# Designing a minibinder for ribosomal protein uS3

The target is small ribosomal subunit protein uS3 from Encephalitozoon cuniculi.

Target sequence: MSSDQVLERFMKNGLMNAELKEFFEKALVNEGFSTMELRMQETPIKIILKVAKPHEAIGEKKFRLRQFQHLAAQRLEVPDESVEIVVEKVHEKGLCALIQANFIREKILGGVQYRRAVNMALKTARHAKAQGCQIIVSGKLKGQRAKSVKFQDGVLIHSGDAVKDYINTGYATVETKQGVIGIQVRIMLPYDPEGVLGPNYPLPDRITILEPSEIQ

Starting binder: HHMSLSEQYLRELGKEIRRRVIKRFMRRYRRLLRRLRRRKRRVGGGEEGERIQRAIRLVQRALKLLRRYLREVDQ

Predicted starting complex, target first:
């Protein structure tokens, strides 16, 4: 039926996008994978990967890039020539929540106390000129009882249309002998007129919004 | 020092990820289905009730597709 064909196309496109994103997220973790954009409407189909270390993602003589192209083409069910992978550099790792979440993950796996790992990530975000950074760590942190601890530096917006553009969110998990530790990083990006490090439009005046709250 | 991943390793990684993603979508749709059924019981009939019932049938068809896709990964 045509309605079942529409449903199946919708489901396949969503699955392909999610699968490719998770594949590159895992395959490129050491190269600092940040995000993927899949443009299926273009000819050739474009996969835009933003990573911290693009030369390492491409490999010598583009060997890794061609492997990725082949596998992506097989998943998209198109010829290799119909897929183009573009690797772009992440300009500021401190503004990429996924990179920071994986940083905390690696530090905890390496035996660093979670508070110290989180504080390092908060400092990195501050140095990158983020407007704010929130990190939530949950699981069995200092004992057998699970708990959730929230760390925050600076300001984050929590609702409104601007959240889509200003808040960068990343998740990571750590599998320890005692269980799973969850990491959520949220970074409020700076206003950037060039649109490279953050949105190219300013937010409404925060002072006006916060004026009534001085009475605590 | 980065080493190129063998083609065989990358293919097995892709299959494992496909399995994981499909199962994740199935969990989301099962959760959605439960919420829709609960809402249908509260609303009952009428125009809103029929809208919810159509959504339930759509989610059921999506779950059927996902179960088929999961079987196909292992073939």
């Amino acid at each position: 039926m045509s309605s079942d064909q529409v449903l199946e196309r919708f489901m396949k496109n969503g699955l392909m996008n999610a699968e490719l994103k998770e594949f590159f997220e895992k395959a490129l973790v050491n190269e600092g994978f940040s995000t993927m954009e899949l443009r299926m409407q273009e000819t050739p189909i474009k996969i835009i990967l933003k990573v911290a270390k693009p030369h390492e993602a491409i490999g010598e003589k583009k060997f890794r890039l061609r492997q990725f192209q082949h596998l992506a083409a097989q998943r998209l069910e198109v010829p290799d020539e119909s897929v183009e992978i573009v690797v772009e550099k992440v300009h500021e790792k401190g503004l990429c929540a996924l990179i920071q979440a994986n940083f905390i993950r690696e530090k905890i796996l390496g035996g660093v106390q979670y508070r110290r790992a989180v504080n390092m990530a908060l400092k990195t975000a501050r140095h990158a000129k983020a407007q704010g950074c929130q990190i939530i760590v949950s699981g069995k942190l200092k004992g057998q009882r699970a708990k959730s601890v929230k760390f925050q530096d600076g300001v984050l917006i929590h609702s409104g249309d601007a959240v889509k553009d200003y808040i960068n969110t990343g998740y990571a998990t750590v599998e320890t002998k005692q269980g799973v530790i969850g990491i959520q990083v949220r970074i409020m990006l700076p206003y950037d007129p060039e649109g490279v490090l953050g949105p190219n439009y300013p937010l409404p005046d925060r002072i006006t919004i916060l004026e009534p709250s001085e009475i605590q | 020092h980065h080493m190129s991943l063998s083609e065989q390793y990358l293919r097995e990684l892709g299959k494992e990820i496909r399995r994981r993603v499909i199962k994740r979508f199935m969990r989301r749709y099962r959760r959605l289905l439960r919420r829709l059924r609960r809402r249908k019981r509260r609303v009952g009939g009428g125009e809103e009730g029929e809208r919810i019932q159509r959504a339930i049938r759509l989610v059921q068809r999506a779950l059927k597709l996902l179960r088929r896709y999961l079987r196909e990964v292992d073939q």

All structures and outcomes here are computed predictions about the binding interface, not measurements.

## Along the binder's first helix

Problem 1. Binder Leu5 has no steady target contact, while Phe25 rests against target Gly14, Leu15 and Ala18. With serine in place of Leu5 and methionine in place of Phe25, would binding get stronger?

Solution. No, predicted binding stays about the same, and the starting design remains the baseline. Ser5 also lacks steady contact, and Met25 only grazes target Leu15, suggesting that the ring's packing is not essential.

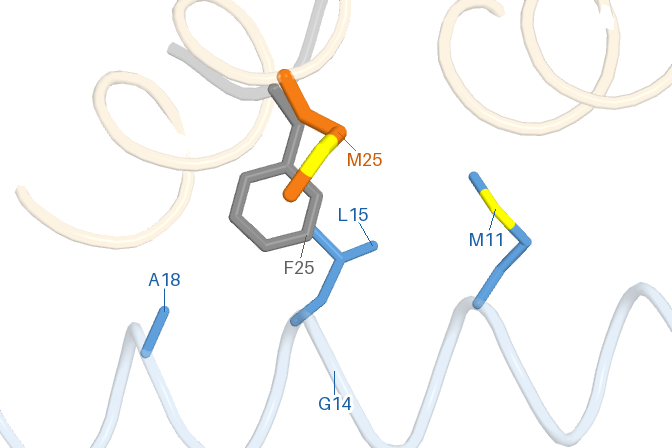
Methionine in place of Phe25 near target Met11, Gly14, Leu15 and Ala18, with the old side chain gray, the new one orange and target residues blue. The close-ups each come from a single predicted structure, whose polar contacts are dashed; the description keeps to bonds found in a majority of the models.

Problem 2. Binder Leu10 lies against target Phe23 and Leu71, and Arg11 also meets that leucine. Do glutamate in place of Leu10 and lysine in place of Arg11 make a weaker binder?

Solution. Not weaker; slightly stronger, in fact, by prediction, so both mutations enter the baseline. Glu10 brushes target Leu71 and Gln74, Lys11 has no steady partner, and binder Tyr9 now meets target Phe23. These contacts do not readily explain the gain.

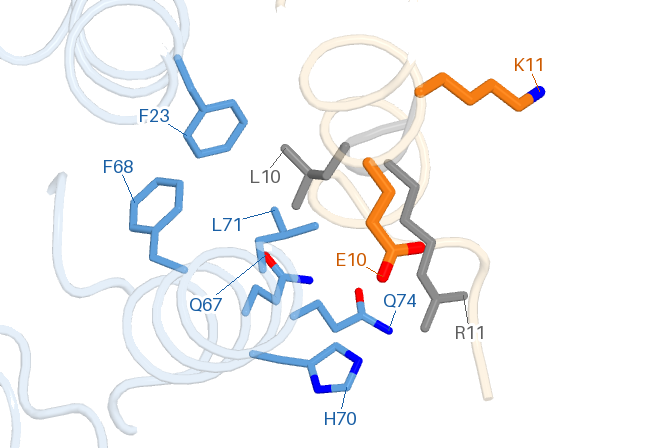
Glutamate in place of Leu10 and lysine in place of Arg11, near target Phe23, Leu71 and Gln74.

Problem 3. Binder Gly14 makes no lasting contact with the target. Would methionine in place of Gly14 hurt the binder's grip?

Solution. No, it improves the predicted grip and joins the baseline. Met14 settles against target Phe23, while binder Tyr9 loses that contact. The flexible, nonpolar side chain probably fills space beside the ring, and methionine also favors a helix more than glycine does.

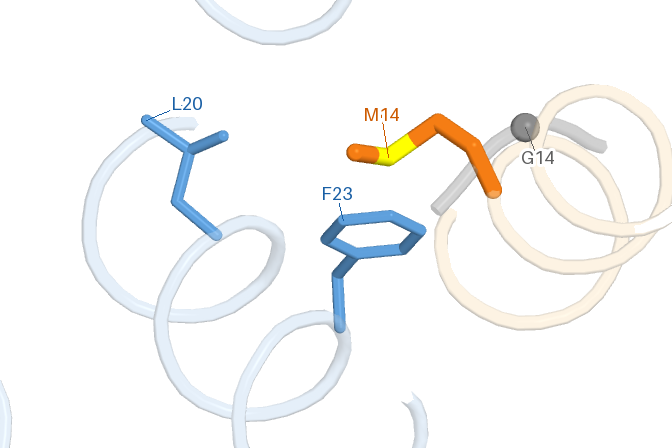
Methionine in place of Gly14 near target Leu20 and Phe23, with the old binder laid onto the new pose.

Problem 4. Binder Arg18 forms a salt bridge with target Glu19 and lies against the like-charged target Arg75. With tyrosine in place of Arg18, would binding get stronger?

Solution. No, it is predicted to weaken instead, so Arg18 stays. Tyr18 touches target Leu15 and Glu19 but has no charge to pair with the glutamate. Losing the salt bridge likely outweighs any relief from repulsion.

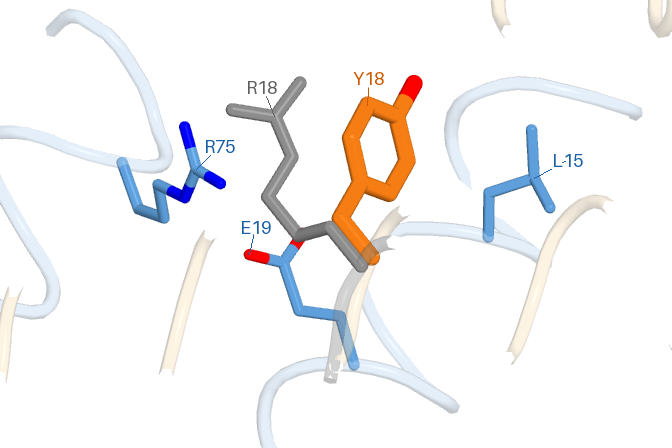
Tyrosine in place of Arg18, near target Leu15, Glu19 and Arg75.

## The patches around target Leu71 and Glu8

Problem 5. Binder Met14 touches target Phe23, and Arg68, on the binder's second helix, forms a salt bridge with target Glu8. Do phenylalanine in place of Met14 and tyrosine in place of Arg68 make a weaker binder?

Solution. Yes, the prediction is a weaker binder, and the baseline stands. Phe14 reaches target Phe23, Leu71 and Arg75, but Tyr68 finds no steady partner. The lost salt bridge is a plausible cause, though the rigid ring at position 14 could also contribute.

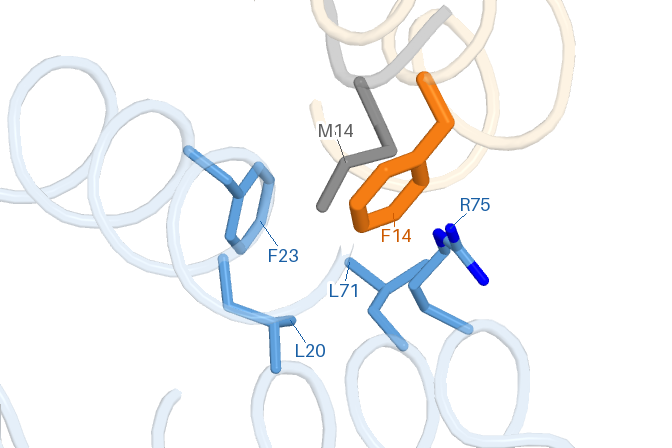
Phenylalanine in place of Met14, near target Leu20, Phe23, Leu71 and Arg75.

Problem 6. Binder Glu7 skims target Gln67, while Tyr69 lies across target Glu8, Lys12 and Leu15 and hydrogen-bonds to that glutamate. Would tyrosine in place of Glu7 and lysine in place of Tyr69 hurt the grip?

Solution. Yes, modelled binding weakens, and neither mutation is kept. Tyr7 hydrogen-bonds to target His70 and Gln74 and leans on His70 and Leu71, but Lys69 only grazes target Leu15. The new contacts may fail to make up for those of the broad Tyr69 side chain.

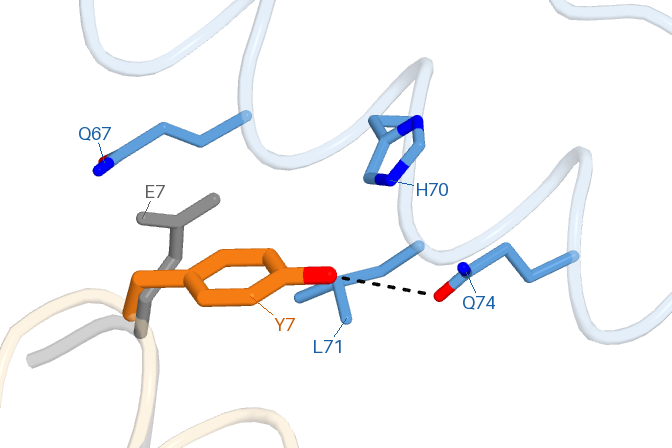
Tyrosine in place of Glu7, near target Gln67, His70, Leu71 and Gln74.

## Around target Glu19, Glu22 and Phe23

Problem 7. Binder Val21 sits against target Ala18 and Glu19. If the binder carried arginine in place of Val21, would binding get stronger?

Solution. No, computed binding weakens instead, so Val21 stays. Arg21 keeps both contacts and forms a salt bridge with target Glu22, but binder Arg24 loses its own bridge there, and binder Phe25 loses target Gly14 and Ala18. The long side chain seems to displace its neighbors.

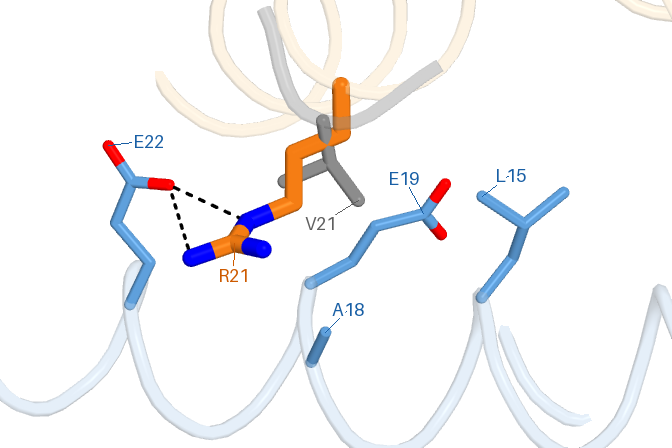
Arginine in place of Val21, near target Leu15, Ala18, Glu19 and Glu22.

Problem 8. In the baseline, binder Lys11 brushes target Leu71 and Gln74, and Ile17 nestles against target Glu19, Glu22 and Phe23. Do glutamine in place of Lys11 and valine in place of Ile17 make a weaker binder?

Solution. No, it is predicted to be slightly stronger, and both mutations are carried forward. Gln11 rests on target Leu71 and hydrogen-bonds to Gln74, Val17 keeps the isoleucine's partners, and binder Leu13 reaches target Ala27. The hydrogen bond, a closer fit around the smaller valine, or both may help.

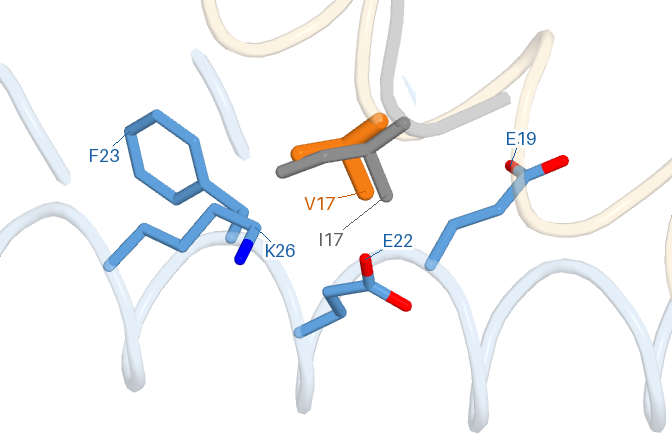
Valine in place of Ile17, near target Glu19, Glu22, Phe23 and Lys26.

Problem 9. Binder Glu10 now lies against target Phe23 and Leu71, while Phe25 covers target Gly14, Leu15 and Ala18. Would leucine in place of Glu10 and proline in place of Phe25 hurt the grip?

Solution. Yes, predicted binding weakens slightly, and the baseline is unchanged. Leu10 adds contacts with target Gln67 and Phe68, but Pro25 has no steady partner, and binder Tyr29 loses target Met11. Proline lacks the backbone hydrogen-bond donor that a helix uses, so it may distort this stretch.

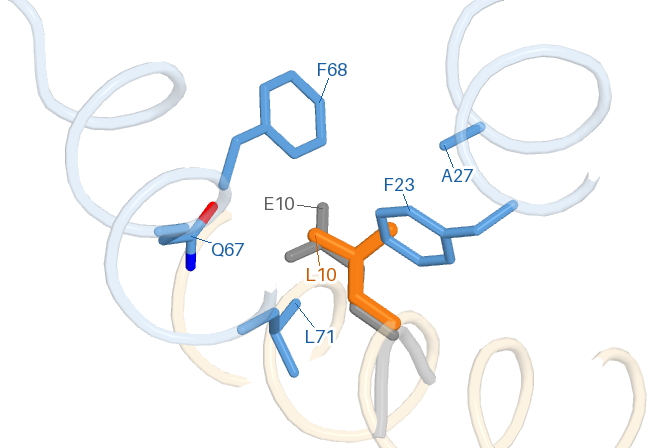
Leucine in place of Glu10, near target Phe23, Ala27, Gln67, Phe68 and Leu71.

## The salt bridges to target Asp4, Glu8 and Glu19

Problem 10. Binder Gln11 touches target Leu71 and hydrogen-bonds to Gln74, while binder Arg61 pairs with target Asp4. With tyrosine in place of Gln11 and lysine in place of Arg61, would binding get stronger?

Solution. No, it is expected to stay about the same, and neither mutation is adopted. Lys61 preserves the salt bridge, while Tyr11 merely skims target Leu71. New contacts, including a salt bridge from binder Glu10 to target Arg64, may offset the lost hydrogen bond.

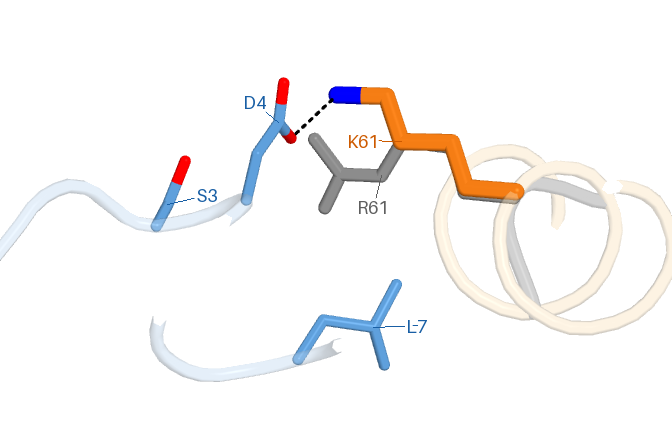
Lysine in place of Arg61, near target Ser3, Asp4 and Leu7.

Problem 11. Binder Arg18 pairs with target Glu19 beside Arg75, and binder Arg68 pairs with target Glu8. Do aspartate in place of Arg18 and lysine in place of Arg68 make a weaker binder?

Solution. Yes, a far weaker one by prediction, so both arginines stay. Asp18 forms a salt bridge with target Arg75 but puts negative charge beside target Glu19, and Lys68 scarcely reaches target Glu8. Repulsion and the loss of both original bridges probably combine, although each mutation's share is unknown.

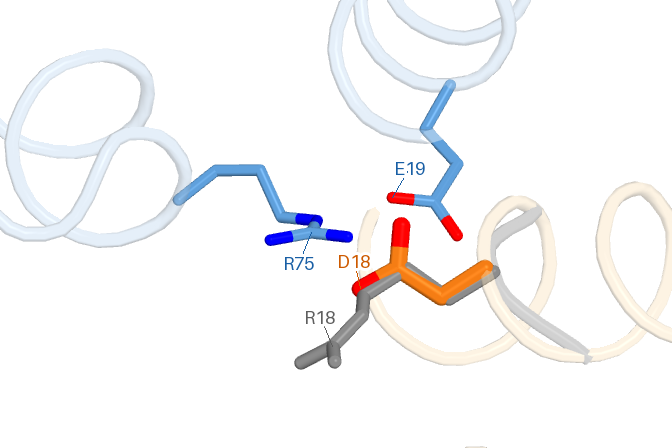
Aspartate in place of Arg18, near target Glu19 and Arg75.

## The nonpolar surfaces around target Phe23 and Leu15

Problem 12. Binder Glu10 contacts target Phe23 and Leu71, while binder Ile52 has no steady target partner. Would leucine in place of Glu10 and valine in place of Ile52 hurt the grip?

Solution. No, modelled binding holds steady, and the baseline is retained. Leu10 meets target Phe23, Gln67, Phe68 and Leu71, and Val52 gains no contact. Leucine looks well suited to this largely nonpolar patch, so the contacts leave the lack of improvement unexplained.

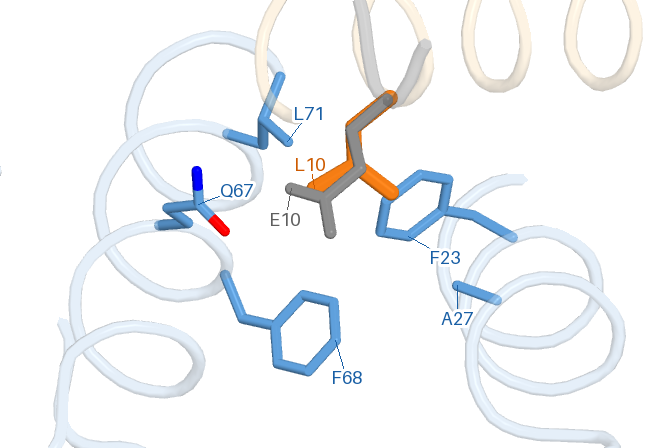
Leucine in place of Glu10, beside target Phe23, Gln67, Phe68 and Leu71.

Problem 13. Binder Arg20 forms a salt bridge with target Glu22 near the like-charged target Lys26, and binder Glu10 still touches target Phe23 and Leu71. With leucine in place of Glu10 and alanine in place of Arg20, would binding get stronger?

Solution. No, predicted binding is about the same, and neither mutation is kept. Leu10 lies against target Phe23, Gln67 and Leu71, while Ala20 just brushes target Glu22. Relief from repulsion may balance the lost bridge, especially as binder Arg24 also pairs with that glutamate.

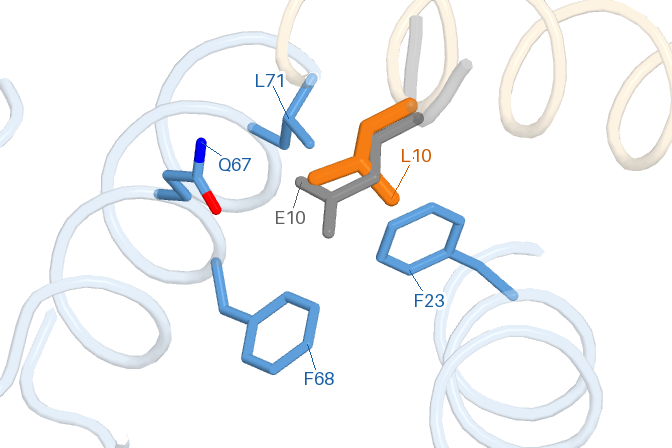
Leucine in place of Glu10, shown with target Phe23, Gln67, Phe68 and Leu71.

Problem 14. Binder Met14 rests on target Phe23, and Tyr69 spans target Glu8, Lys12 and Leu15, hydrogen-bonding to the glutamate. Do glycine in place of Met14 and phenylalanine in place of Tyr69 make a weaker binder?

Solution. Yes, computed binding is weaker, and the baseline stands. Binder Gly14 has no steady contact, and Phe69 keeps the ring's packing without the hydrogen bond. Binder Gln11 also loses target Leu71 and Gln74. Given trial 3, removing methionine probably matters, while the hydroxyl's contribution is not isolated.

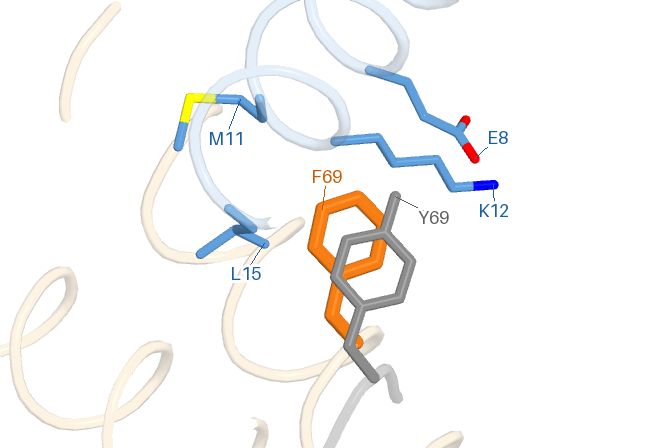
Phenylalanine in place of Tyr69, near target Glu8, Met11, Lys12 and Leu15.

## The whole interface

The best design comes from trial 8 and is predicted to bind far better than the starting one. It carries glutamate in place of Leu10, glutamine in place of Arg11, methionine in place of Gly14 and valine in place of Ile17.

Final binder: HHMSLSEQYEQELMKEVRRRVIKRFMRRYRRLLRRLRRRKRRVGGGEEGERIQRAIRLVQRALKLLRRYLREVDQ

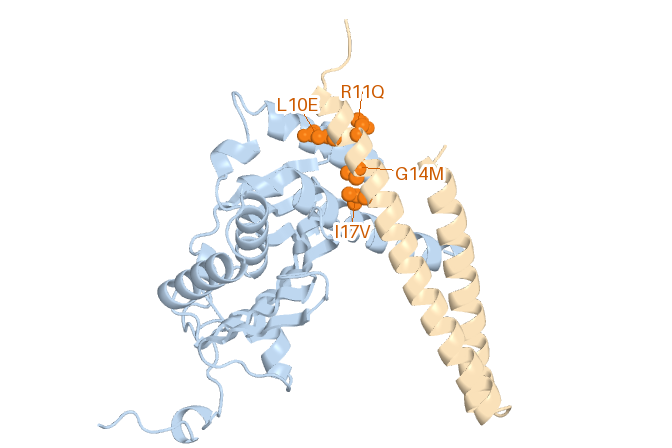
The final complex, with the target pale blue, the binder pale orange and side chains that differ from the start as orange spheres.

The predictions most clearly favor methionine at binder position 14 against target Phe23, arginine at 18 beside target Glu19, and compact valine at 21 over target Ala18. Paired mutations lend less certain support to polar residues at binder positions 10 and 11, valine at 17, and arginine at 68 and tyrosine at 69, both engaging target Glu8. Binder Leu58, Ala62, Leu65 and Leu66 cover the nonpolar strip of target Leu7, Met11 and Leu15, but remain untested.

Binder position 61 appears to accept arginine or lysine opposite target Asp4, and position 20 seems tolerant of alanine. The predictions argue against glycine at 14, losing the positive charge at 18, a long charged side chain at 21 and, more tentatively, proline at 25 or giving up the bonds to target Glu8.